The target is a lysozyme from Bacteroidales.

Target sequence: MKQKFLLLAMTLIFTMTVSAKERSPTIPSICDPEKYEIAVRIIKYYETLHRDSWPYVGFGHRVQPNEKFKVNISYRQADSLLRSDLNKLLHYFNGYGDKALILSVLSYNVGLKPLVGGKGKPESRLLQKIKRGENDIEAEYLGFCHWNGKKVDSIKRRRWMELRLLYQLE

Starting binder sequence: MKTKEEELKEDIKEHPGFYVHVLISNPNGELAKLAIKVFKKNPDLLKKFKKKMDELEKGFDPEDKKELKKFRKKIKENV

All structures here are computed rather than measured, as is every verdict on whether a change strengthens, weakens or maintains binding.

The first step makes the binder substitutions D61G and D64S, and predicted affinity falls sharply. In the starting design both aspartates lie against the target's Y75, and D64 also hydrogen-bonds to it and forms a salt bridge with target R41. The variant cannot be placed reliably, so the loss of these contacts is only a likely cause. The starting sequence remains the working design.

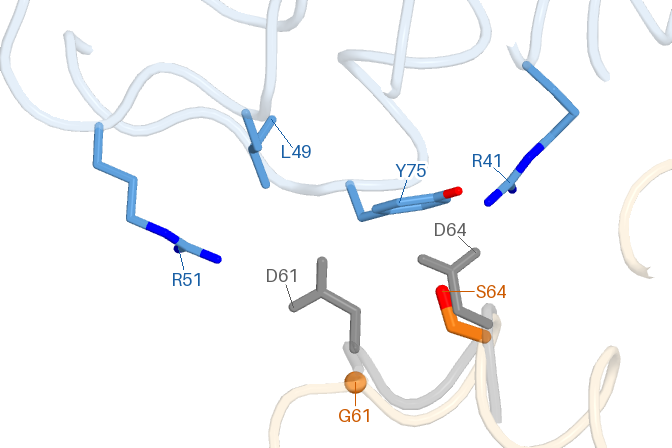
D61G and D64S laid onto the earlier pose near target R41, R51 and Y75, with old side chains gray, new ones orange and target residues blue. Here and below, any dashes link polar atoms that lie close in one sampled model; the discussion ignores those that don't recur across predictions.

E7K with F18V brings a large predicted gain. Binder position 7 gives up a salt bridge with target R164 but stays in contact with it. On helix 2, phenylalanine 18 spans target I42, Y45, Y46, M161 and L165, whereas valine reaches only Y45 and M161. The smaller residue may let the helix settle better, since binder H21 now rests against target R41, but neither substitution can be credited alone. Both enter the working design.

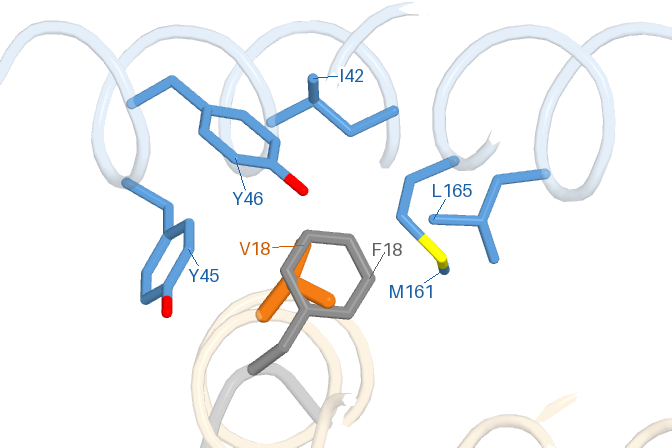
F18V beside target I42, Y45, Y46, M161 and L165.

With I24A and E30D, predicted binding is much weaker. Alanine loses the isoleucine's contact with target R41, and binder H21 also stops leaning on that arginine. Aspartate 30 keeps the backbone hydrogen bond to target E34 but brings its negative charge close to that acid. Lost packing and repulsion probably both contribute, and neither substitution is kept.

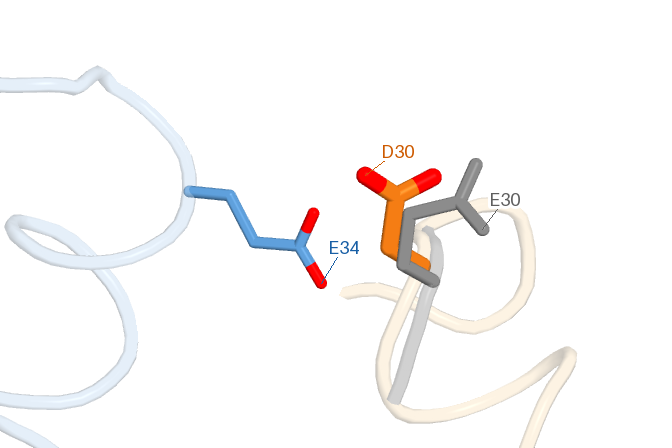
E30D next to target E34.

The next variant, Y19W with D64S, ranks far lower than the working design. Tryptophan meets the same target residues as tyrosine, M161 and L165. Serine 64 holds target R41 by a hydrogen bond in place of a salt bridge and loses Y75. Binder residues 30 and 31 also lose their backbone hydrogen bonds to target E34, which suggests a wider disturbance that new contacts elsewhere do not repay.

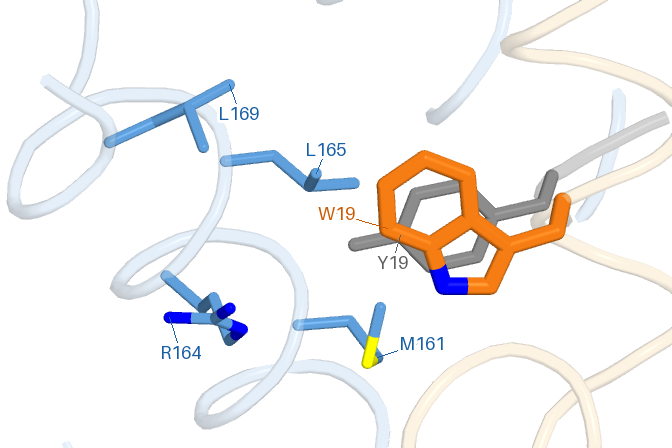
Y19W among target M161, R164, L165 and L169.

Combining V18W and V22D produces a large predicted loss. In the working design, V18 touches target Y45 and M161, while V22 sits against I38 and L165. No dependable bound structure emerges for the variant. Tryptophan may be too bulky here, and burying an aspartate against nonpolar side chains would strip its water without offering a partner.

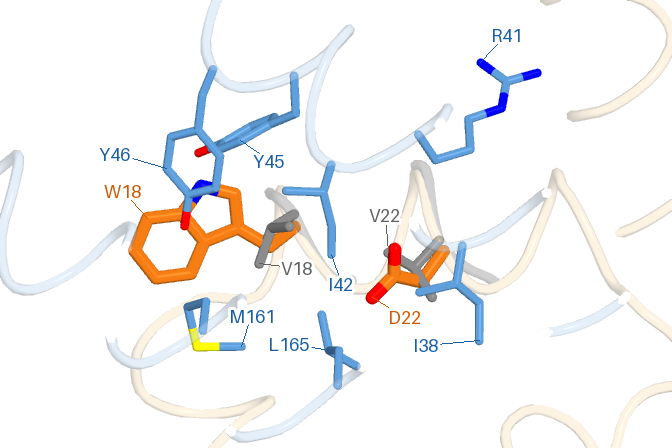
V18W and V22D laid onto the earlier pose, near target I38, Y45, M161 and L165.

When G17V accompanies E30K, predicted affinity falls steeply. Valine presses against target Y45, which glycine only grazes, and lysine adds contact with target E34 while keeping the backbone hydrogen bond. However, binder D64 lets go of target Y75, and K7 loses its packing against target R164. One reading is that a side chain at position 17 wedges the surfaces apart. The working design stays as it is.

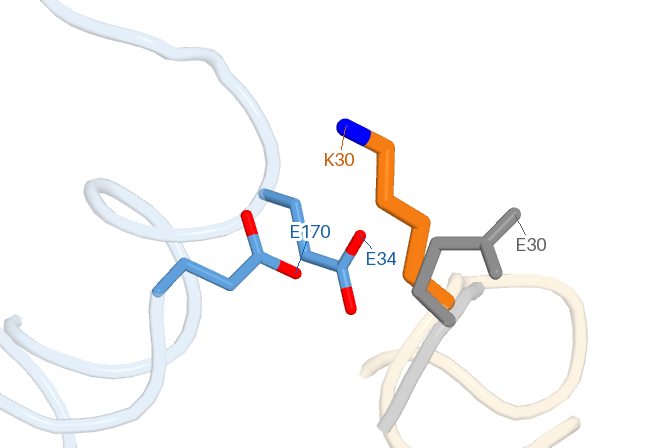
E30K near target E34 and E170.

E30R and E67L together give stronger predicted binding. Arginine 30 retains the glutamate's backbone hydrogen bond and adds salt bridges to target D32 and E34. Its broad guanidinium group can engage neighboring acids, whereas lysine shows no such bridges in the previous step. Binder position 67 only brushes target R41 before and after, so arginine is the likelier contributor, although it is not tested alone. Both substitutions are carried forward.

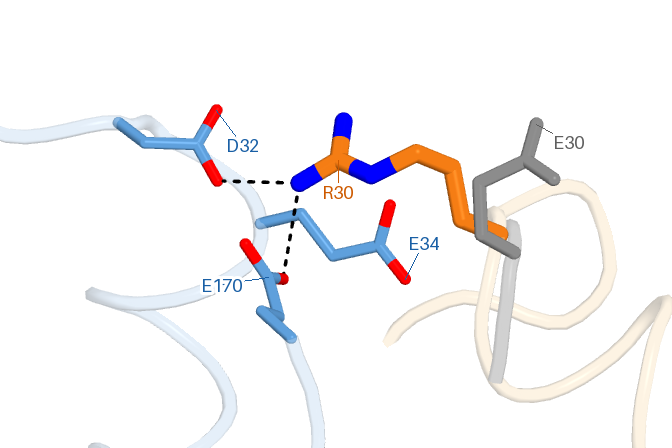
E30R with target D32, E34 and E170.

Pairing H15I with V22D makes predicted binding much weaker. Binder H15, in a loop, normally touches target M161, and V22 covers I38 and L165. The variant's placement is too uncertain to read new contacts. Both variants containing V22D behave this way, which points to the charge at that nonpolar site without clearing its companion substitutions.

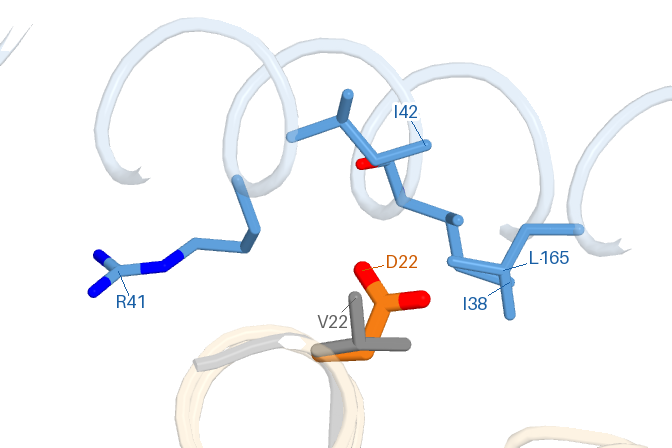
V22D laid onto the earlier pose, facing target I38, R41, I42 and L165.

For D11G with L31K, the result is a large predicted loss. Glycine removes the binder's salt bridge from position 11 to target R164, although binder E10 forms one instead. Lysine 31 keeps its backbone bond to target E34, touches I38 and pairs with E170. These additions may be outweighed by glycine loosening helix 1 and by binder H21 losing a backbone hydrogen bond to target R41.

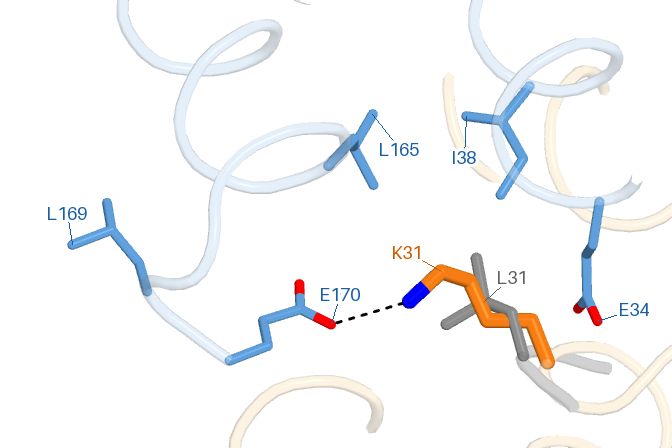
L31K among target E34, I38, L165, L169 and E170.

Predicted affinity falls heavily with Y19R and L67F. Tyrosine 19 lies on target M161 and L165, while leucine 67 makes only glancing contact with target R41. The variant has no trustworthy bound arrangement, but a charged arginine is plausibly a poor match for methionine and leucine. The pair is set aside.

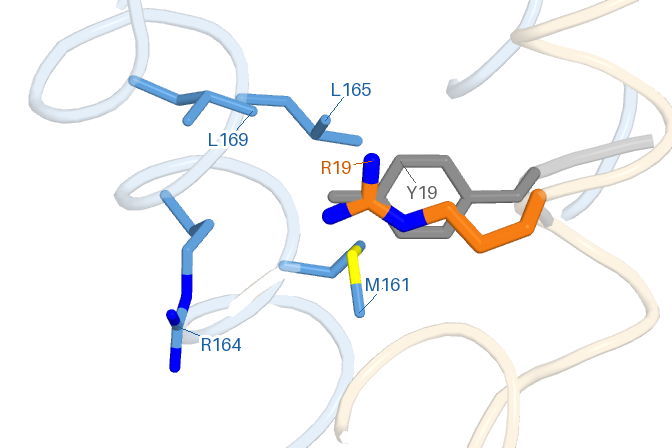
Y19R near target M161, R164, L165 and L169.

With Y19I and L56M, predicted affinity rises. Isoleucine keeps the contact with target L165 and gives up M161, and methionine 56 reaches target Y45 from helix 4, where leucine has no stable contact. Binder K4 and K7 now touch target L169, and K7 gains a backbone hydrogen bond to R164. A compact residue at 19 may let helix 1 approach, though methionine could matter as much. This variant becomes the working design.

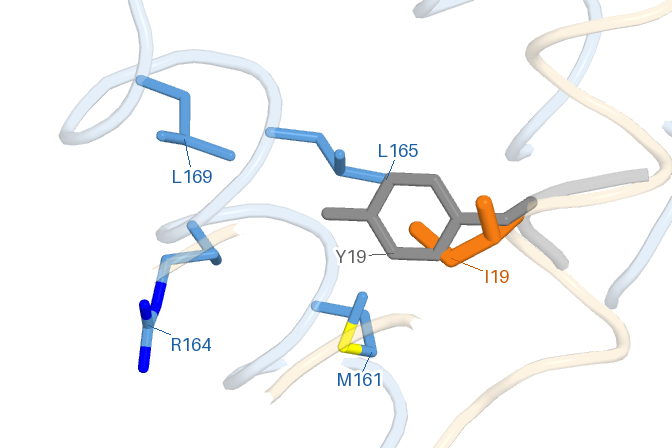
Y19I beside target M161, R164, L165 and L169.

G17E with H21I ranks far lower. Binder H21 hydrogen-bonds to target R41, including its backbone, and nestles against K44 and Y45. Isoleucine loses those bonds and, in a shifted pose, meets R41, M161 and L165. Position 17 moves from the edge of target Y45 to contact M161 and form a salt bridge with R157. The new arrangement apparently cannot replace the histidine's anchoring.

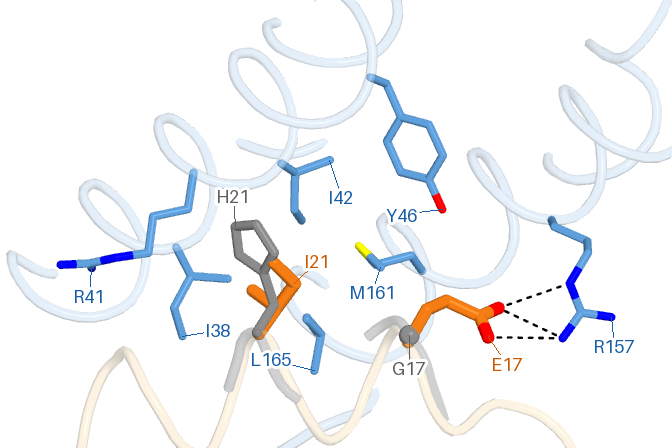
G17E and H21I, with the old binder laid onto the new pose, near target R41, R157, M161 and L165.

V18L and E63Y leave predicted affinity about the same. Leucine adds target I42 and L165 to the valine's Y45, Y46 and M161, and tyrosine 63 touches target Y75 just as glutamate does. Meanwhile binder K4 and K7 lose target L169, so gains in one region may cancel losses in another. The working design is retained.

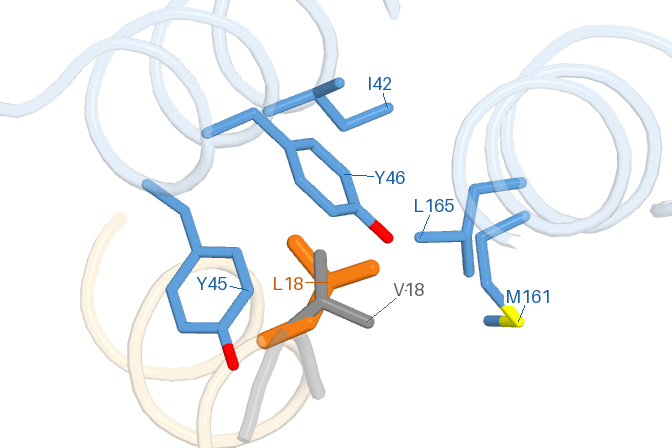
V18L among target I42, Y45, Y46, M161 and L165.

After D11S and D64N, predicted binding is essentially unchanged. Serine 11 keeps target M161 and trades R164 for W160. Asparagine 64 hydrogen-bonds to target R41 and loses Y75. Both aspartate salt bridges disappear, which suggests that neither is indispensable in this setting, though the contacts do not show clearly what compensates. Neither substitution is adopted.

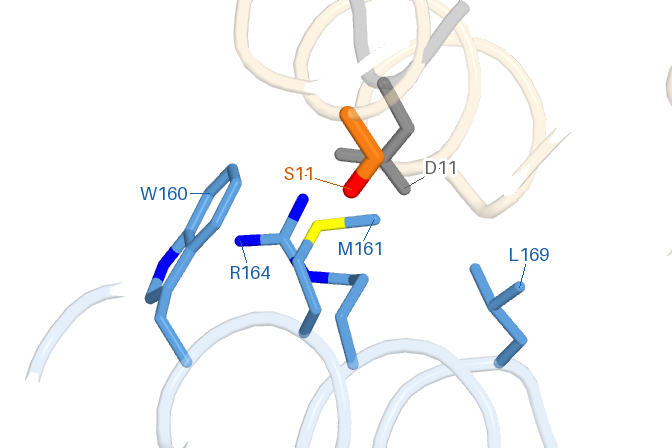
D11S near target W160, M161, R164 and L169.

A step combining D11E and E57S yields a large predicted loss. Glutamate preserves the contacts with target M161 and R164 and adds a hydrogen bond to W160, while position 57 has no lasting target contact in either form. These local contacts do not explain the result. A possible cause lies farther away, where binder H21 loses backbone hydrogen bonds with target R41 and its contact with K44.

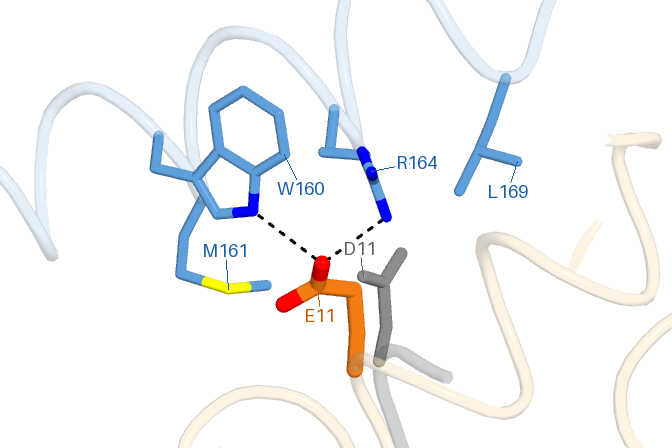
D11E near target W160, M161, R164 and L169.

With H21Q and G29H, predicted binding is weaker. Glutamine still hydrogen-bonds to target R41 and touches Y45, but lacks the histidine's backbone bonds and its reach to K44. Histidine 29 makes fuller contact with target E34 than glycine does, while binder K4 loses packing against target L169 and E170. The retained polar contact may explain why this loss is milder than that of the H21I variant.

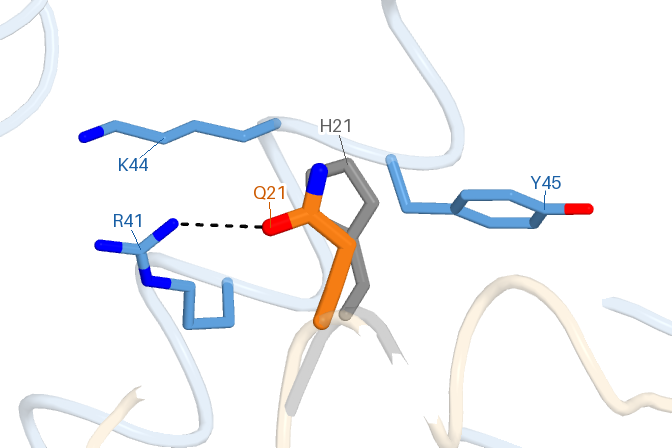
H21Q beside target R41, K44 and Y45.

The best design overall carries E7K, F18V, Y19I, E30R, L56M and E67L. It ranks far higher than the start, and its interface is modelled with confidence.

Final binder sequence: MKTKEEKLKEDIKEHPGVIVHVLISNPNGRLAKLAIKVFKKNPDLLKKFKKKMDEMEKGFDPEDKKLLKKFRKKIKENV

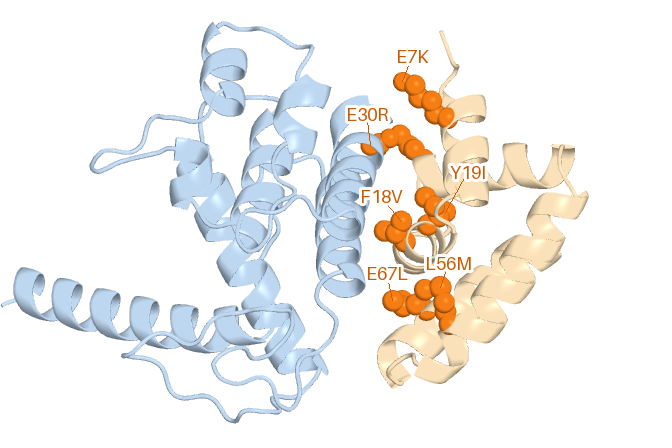
The final complex, with the target pale blue, the binder pale orange and the side chains that differ from the start as orange spheres.

The predictions favor a binder whose helix 2 lays modest nonpolar side chains across target I38, Y45, Y46, M161 and L165: valine or leucine at 18, isoleucine at 19 and valine at 22, with methionine 56 also reaching Y45. They favor histidine at binder position 21 to hold target R41, supported by binder I24 and S25, and arginine at 30 to meet target D32 and E34. Aspartates at binder positions 11 and 64 pair with target R164 and R41, although serine at 11 together with asparagine at 64 is tolerated.

Because the substitutions come in pairs, preferences at single positions remain inferences. The predictions argue against charge at binder positions 19 and 22, large aromatic rings at 18 and 19, and an acid at 30. They also disfavor replacing G17 or H21, glycine or glutamate at 11, and serine at 64. Added contacts alone are a poor guide to predicted affinity, since several variants gain them locally while loosening the hold on target R41 or Y75.